Reading the interface of a minibinder against a DUF3293 protein

The starting design is a helical minibinder of 87 residues that lays its first helix across helices and loops of the target, a DUF3293 domain-containing protein from Thermithiobacillus. Every structure and binding outcome here comes from computation rather than experiment.

Target sequence: MPELSPELLSAYFQSRYAVQCAEGPACFRIGDEILPPCLRRPFALITAWNPRSQPLDREANDARQRLLLEQLAARGWSHLPARGEGRDGWREESAAVFGLRLDEALELARVFGQHAIVWGDGARAWLYLSSGERVEQGTCSESGQ

Starting binder: MSKKEEKERKELKELAVKAMLIDLEAQVRKPGGASEEELKKMGKEFYEELKKSGKLTEEELKKAREKIEKKVPEVIKKVEEKRKKAQ

The predicted pose of the binder on its target:
């Protein structure tokens, strides 16, 4: 199993995320101390795009995302459209998913070949590896001794 | 094992296979296409990723991989016929 490279981890922490909430787009970055009001509850940001961080054409990415949304509906998990946008112009469609546990979100991410997800605990958004490890680098603090 | 747990395992297996078939088709659509060797490698990677989920038995994992590998010639044929019609 490969661990995420420092470059890919950095890309996650530098990305901007937007969720289409009822009152309009809700934007955040991993580690923000204050989340938009519609995201002040447990949620997962999950994508089916670009498994294993390998680009697919739009047809494939759209078909994969449709499978994800169908599974969310089958499990009774509500969702809002979402998007991730990277520093170098990288963009991915995703979904902000509600009503599931963290372990369920990680399982779904693994099925779609995703290395990591964003998990909101109601206060902050965190980066979780598909293994279940929470990554602390997004706080921008140096590790203490 | 409960009926609910078995149903969820079946759903996960079916979902993973459907996603992988989409990936295979995309690889064949690329300019130059994908070699049979590249597609076999994808099947091996698929098996290893499903194994990490911990939800599927060894037998279920092997059946999912076999289903993907059985579909490889069909995916290649389908994409090549679409390409000819688009000419």
């Amino acid at each position: 199993m490969p661990e995420l490279s420092p470059e890919l981890l950095s890309a996650y922490f530098q990305s901007r995320y937007a969720v289409q909430c009822a009152e309009g787009p809700a934007c955040f970055r991993i580690g923000d101390e204050i989340l938009p009001p519609c995201l002040r509850r447990p949620f997962a940001l999950i994508t089916a795009w670009n498994p294993r961080s390998q680009p697919l054409d739009r047809e494939a990415n759209d078909a994969r995302q449709r499978l994800l949304l169908e599974q969310l509906a089958a499990r009774g998990w509500s969702h809002l459209p979402a998007r991730g946008e990277g520093r170098d112009g990288w963009r991915e469609e995703s979904a902000a998913v509600f009503g599931l546990r963290l372990d369920e979100a990680l399982e779904l991410a693994r099925v779609f070949g995703q290395h990591a997800i964003v998990w909101g605990d109601g206060a902050r958004a965190w980066l979780y590896l598909s293994s279940g490890e929470r990554v602390e680098q997004g706080t921008c603090s140096e590790s203490g001794q | 094992m409960s009926k609910k747990e078995e149903k969820e395992r079946k759903e996960l297996k079916e979902l993973a296979v459907k996603a992988m078939l989409i990936d295979l088709e995309a690889q064949v659509r690329k300019p130059g296409g994908a070699s049979e060797e590249e597609l076999k490698k994808m099947g091996k990677e698929f098996y290893e990723e499903l194994k990490k989920s911990g939800k599927l038995t060894e037998e279920e994992l092997k059946k999912a991989r076999e289903k993907i590998e059985k579909k490889v010639p069909e995916v290649i044929k389908k994409v090549e016929e679409k390409r000819k019609k688009a000419q």

Along helix 1, binder Glu8 forms a salt bridge with target Arg75, and Leu12 rests against target Glu107. Binder Leu15, Lys18, Ala19 and Ile22 cover a largely nonpolar surface that includes target Ala60, Ala63, Leu67, Val111 and Phe112. Further on, binder Asp23 pairs with target Arg52 and Arg64, and binder Arg29 with target Asp57 and Glu59. Outside this helix, binder Glu49 and Lys55 pair with target Arg52 and Glu107, respectively. Each round makes replacements in the parent sequence, meaning the best binder so far.

Does I76K make this a better binder in the model? No, a worse one. Position 76, in binder helix 3, has no lasting target contact as isoleucine or lysine, so the interface does not explain the loss. A charge here may disturb the binder's own packing.

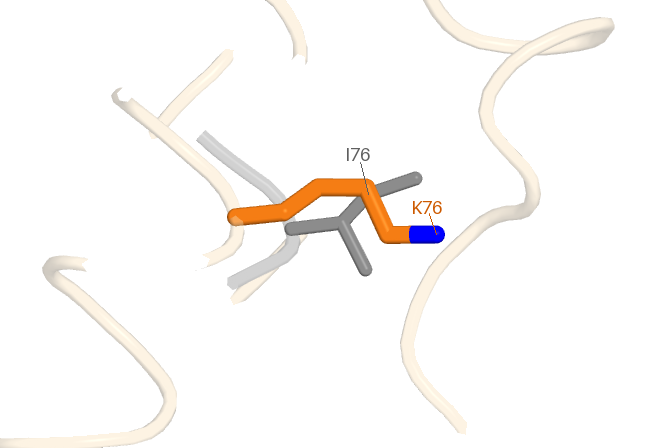
I76K, with the old side chain gray and the new one orange; target residues, blue in close-ups, are too distant to appear. In every panel, a dashed line is a polar contact in that particular model; the description keeps to bonds found in a majority of the models.

Judge the variant with A26M and K82I: does predicted binding drop? Yes, sharply. In helix 1, Ala26 grazes target Leu56, Asp57 and Ala60, whereas methionine presses against Ala60 and binder Ile22 loses its contact there. In helix 3, Ile82 gives up lysine's faint contact with target Glu59. Crowding at position 26 is plausible, but the replacements cannot be separated.

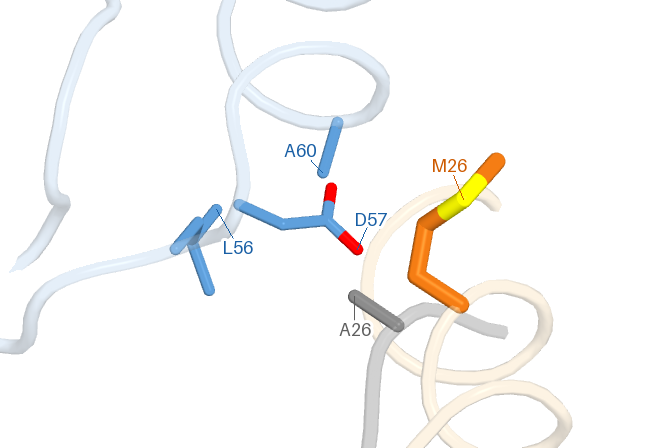
A26M beside target Leu56, Asp57 and Ala60.

True or false: E11Q with A19V would boost predicted affinity. False; it stays about level. Both sit in helix 1. Gln11, like the glutamate, only brushes the target around Gln71 and Arg75. Val19 keeps alanine's packing against target Phe112, though not its backbone hydrogen bond to target Arg64. Neither replacement is kept.

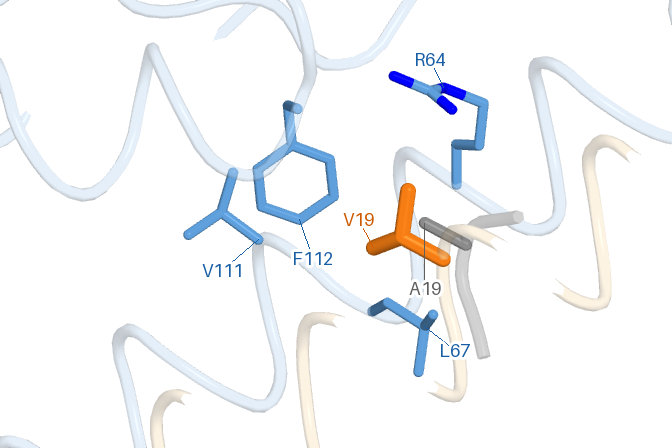
A19V among target Arg64, Leu67, Val111 and Phe112.

Suppose you need a binder at least as good as the parent sequence. Does A26L clear that bar? No, it is predicted to fall far short. The model cannot place this variant reliably, so there are no new contacts to read. Together with the methionine result, this suggests that the space beside target Leu56, Asp57 and Ala60 is too tight for a large side chain.

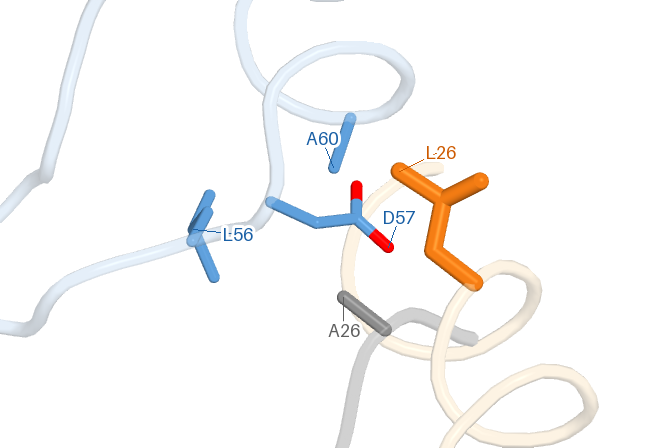
A26L with target Leu56, Asp57 and Ala60.

Is A19V worth making on its own? Not for binding; little change is expected. Valine again meets target Phe112 and lacks the hydrogen bond to target Arg64. Binder Asp23 also loses its salt bridge to target Arg52, with no clear net cost. A little extra nonpolar bulk seems tolerable here, and the starting design remains the parent sequence.

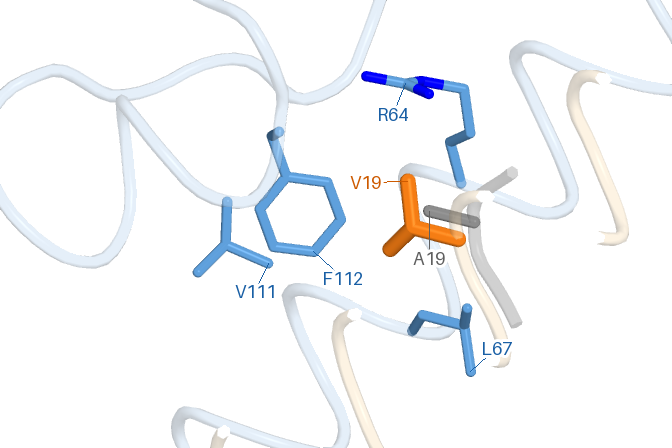
A19V as a single replacement, with target Arg64, Leu67, Val111 and Phe112.

Does E45S improve predicted binding? Yes, it does. Neither glutamate nor serine at this helix 2 position holds a target contact, and binder Lys55 stops packing against target Glu107, so the contacts leave the gain unexplained. Ser45 is carried forward in the parent sequence.

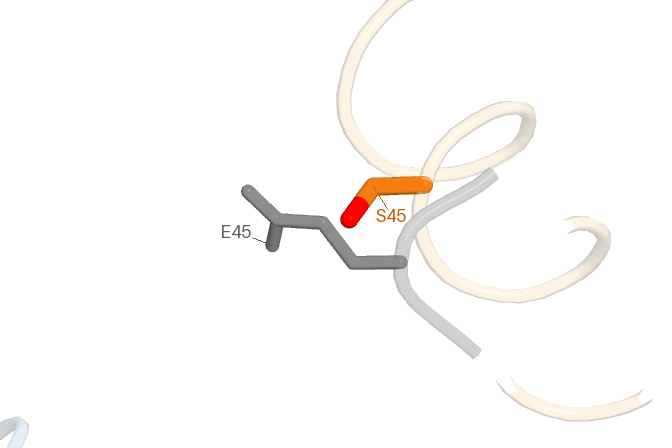
E45S, with no target residue near enough to draw.

Consider R29L: does modelled binding fall? Yes, steeply. Arg29, in helix 1, forms salt bridges with target Asp57 and Glu59, while leucine finds no stable partner. Binder Glu49 also loses its bridge to target Arg52. This acidic patch probably needs a long, positively charged side chain opposite it.

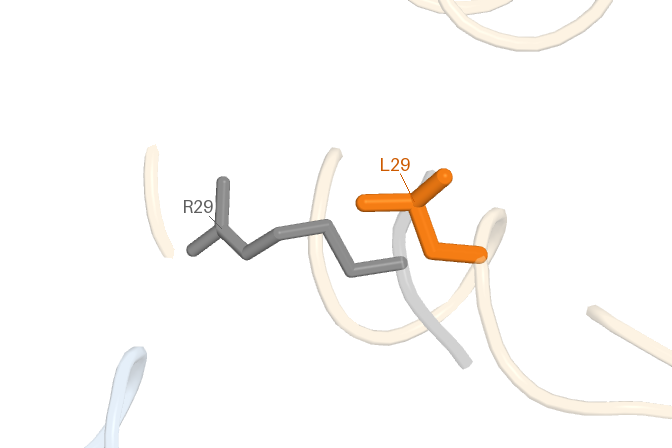
R29L, with the old binder laid onto the new pose and no target residue close enough to show.

True or false: E11Q alone would raise computed affinity. False; it is about the same. The glutamate's glancing contacts with target Gln71 and Arg75 fade with glutamine, which suggests that this charge at the rim of the interface contributes little. The parent sequence keeps Glu11.

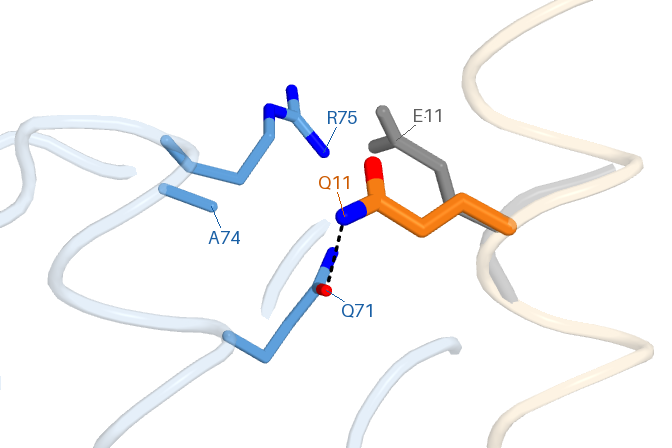
E11Q near target Gln71, Ala74 and Arg75.

Does the variant with R9E and K55F at least match the parent sequence? Yes, and it is predicted to surpass it. Position 9, in helix 1, holds no target contact either way. In the binder's loop, Lys55 by now only skims target Glu107, whereas Phe55 settles against target Val111. Binder Ala16 gains packing on that valine too, and Leu12 on target Gln71. Better burial of nonpolar surface may explain the gain, although neither replacement is tested alone. Both join the parent sequence.

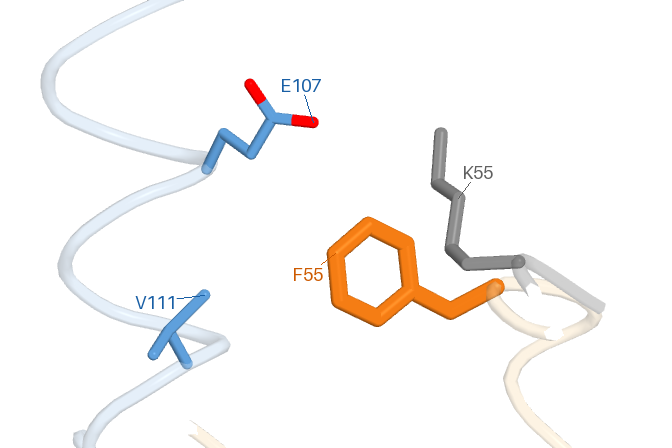
K55F with target Glu107 and Val111.

Are A19P and D23E worth making together? Probably not; binding is predicted to fall a long way. Pro19 keeps alanine's contacts and adds target Leu67, while Glu23 keeps both salt bridges and adds packing on target Pro51, Leu56 and Arg64. Yet binder Glu8 loses its bridge to target Arg75, and Leu12 leaves target Glu107 and Val111. Proline may bend helix 1, or the longer acid may shift it.

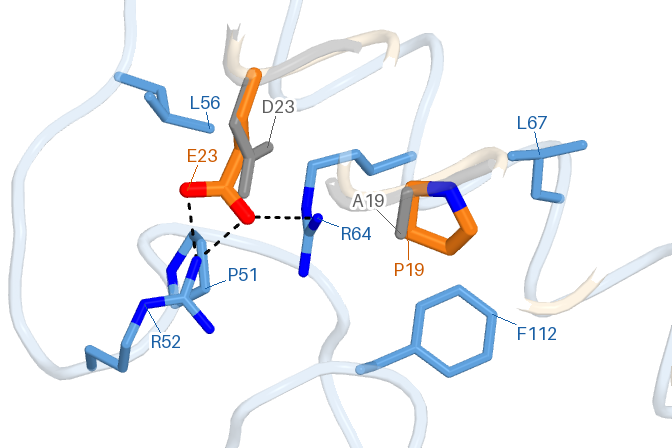
D23E and A19P with target Pro51, Arg52, Leu56, Arg64, Leu67 and Phe112.

Does L12M give a better binder? No, the prediction is much the same. Methionine keeps leucine's contacts from helix 1 to target Gln71, Glu107 and Val111 and also reaches Leu108. Either nonpolar side chain appears to fill this site adequately, and Leu12 stays.

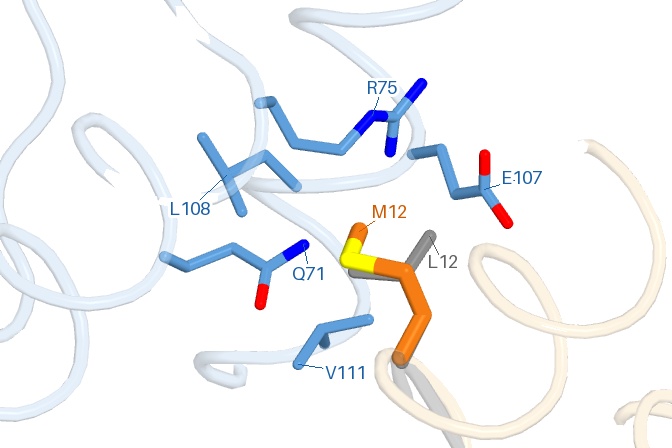
L12M among target Gln71, Arg75, Glu107, Leu108 and Val111.

Judge R29H with F46D: does predicted binding drop? Yes, by a large margin. His29 scarcely reaches target Asp57, where arginine bridges both Asp57 and Glu59. In helix 2, Phe46 lies against target Arg52, a contact that aspartate loses. Histidine is shorter than arginine and mostly neutral, and aspartate offers no aromatic face, so either replacement could be costly.

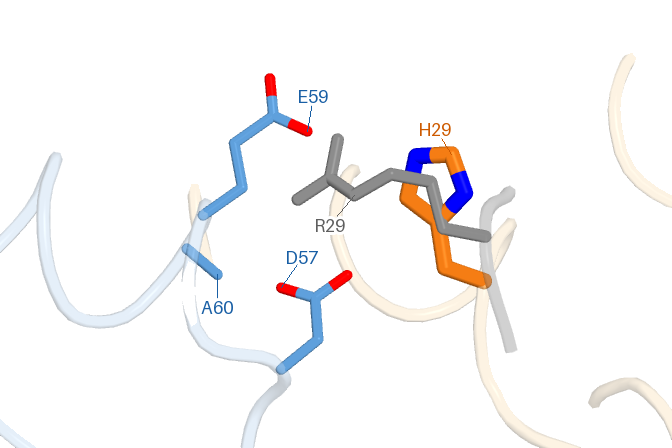
R29H opposite target Asp57, Glu59 and Ala60.

True or false: M20Y would strengthen modelled binding. False; it weakens. Met20, in helix 1, lightly touches target Arg52 and Arg64, and tyrosine retains only the touch on Arg52. Binder Phe55 also comes off target Val111, hinting that the bulky ring disturbs how the binder sits.

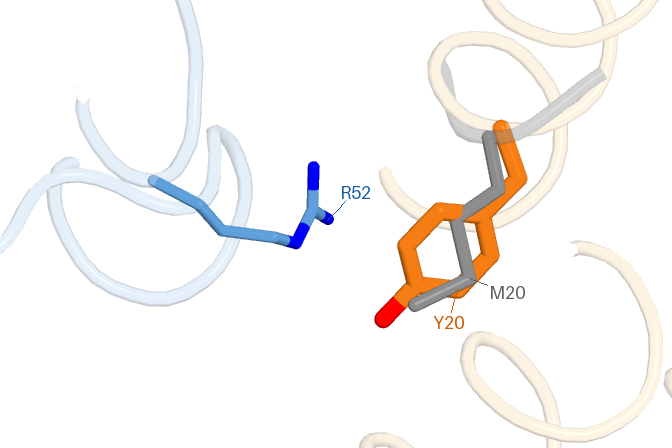
M20Y next to target Arg52.

If the parent sequence sets the bar, does E11H with F46E clear it? No, predicted binding falls far below it. His11 gains a hydrogen bond to target Gln71, but Glu46 loses the ring's contact with target Arg52. Binder Glu49 no longer forms its salt bridge with that arginine, and Ala16 and Ala19 lose target Val111 and Phe112. Both rounds with an acid at position 46 fare badly, which implicates the loss of Phe46 without isolating it.

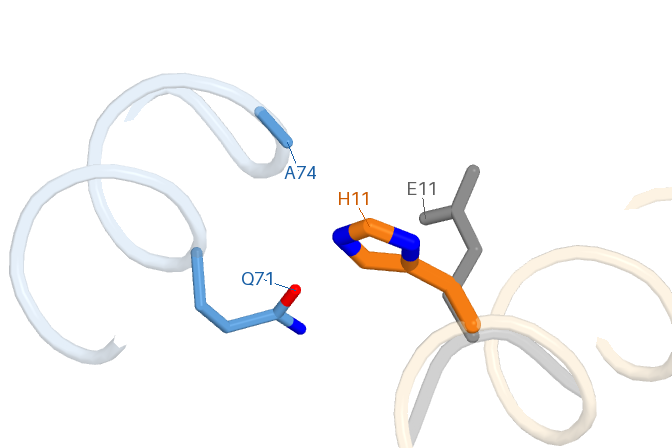
E11H beside target Gln71 and Ala74.

What about E8D: is it worthwhile? Not for binding; no real change is expected. Early in helix 1, aspartate preserves glutamate's packing and salt bridge with target Arg75, so the pairing seems to accept either length. Glu8 is retained.

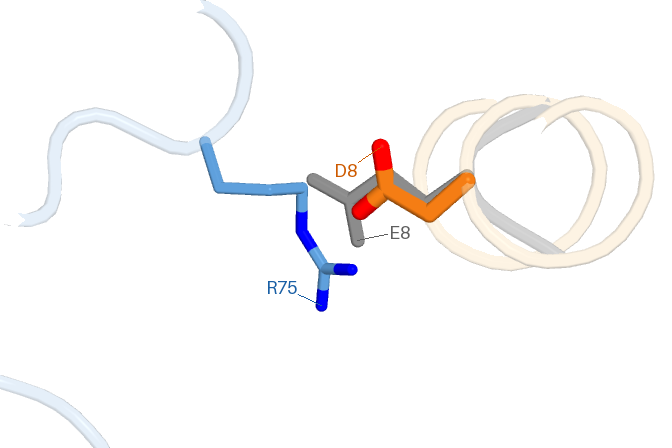
E8D facing target Arg75.

Do A19K and E49D make a better binder? No, the model predicts a far worse one. Asp49, in helix 2, keeps the salt bridge to target Arg52. Lys19 still meets target Phe112 and hydrogen bonds to the backbone of target Val111, but it brings a positive charge close to target Arg64. Binder Asp23 also loses its bridge to target Arg52. Repulsion and crowding at position 19 are likely causes, though the pair is not separated.

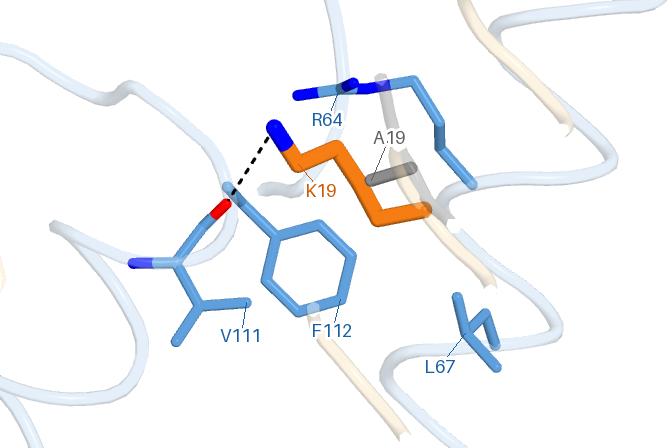
A19K among target Arg64, Leu67, Val111 and Phe112.

Consider D23L: does computed binding decline? Yes, heavily. Leucine rests against target Pro51 and Leu56 but gives up aspartate's salt bridges with target Arg52 and Arg64. The new nonpolar contact apparently cannot make up for removing an acid from between two positive charges.

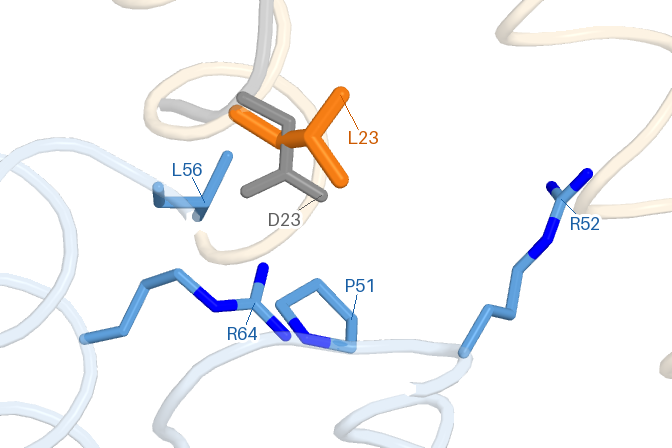
D23L with target Pro51, Arg52, Leu56 and Arg64.

The best design overall carries R9E, E45S and K55F. It is predicted to bind far better than the starting design, and its interface is modelled with confidence.

Final binder: MSKKEEKEEKELKELAVKAMLIDLEAQVRKPGGASEEELKKMGKSFYEELKKSGFLTEEELKKAREKIEKKVPEVIKKVEEKRKKAQ

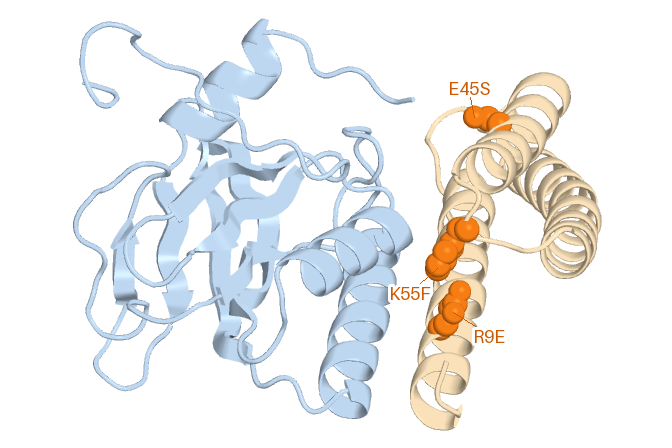
The final complex, with the target pale blue, the binder pale orange and the side chains from R9E, E45S and K55F as orange spheres.

The predictions favor a binder helix with a nonpolar middle and matching charges on either side. Binder Leu12, Leu15, Ala16, Ala19 and Ile22 cover the surface around target Leu67, Val111 and Phe112, joined by Phe55 from the loop. Methionine serves about equally at position 12, as does valine at 19. The clearest preferences are for aspartate at 23, facing target Arg52 and Arg64, and arginine at 29, facing target Asp57 and Glu59. Either acid at position 8 suits target Arg75. On helix 2, the favored design keeps aromatic Phe46 and acidic Glu49 against target Arg52, and Ser45 helps for reasons the contacts do not show.

The predictions argue against bulk at binder position 26, tyrosine at 20, lysine at 76 and removing the charge at 23 or 29. With less certainty, because these replacements come paired with others, they also argue against proline or lysine at 19 and an acid at 46.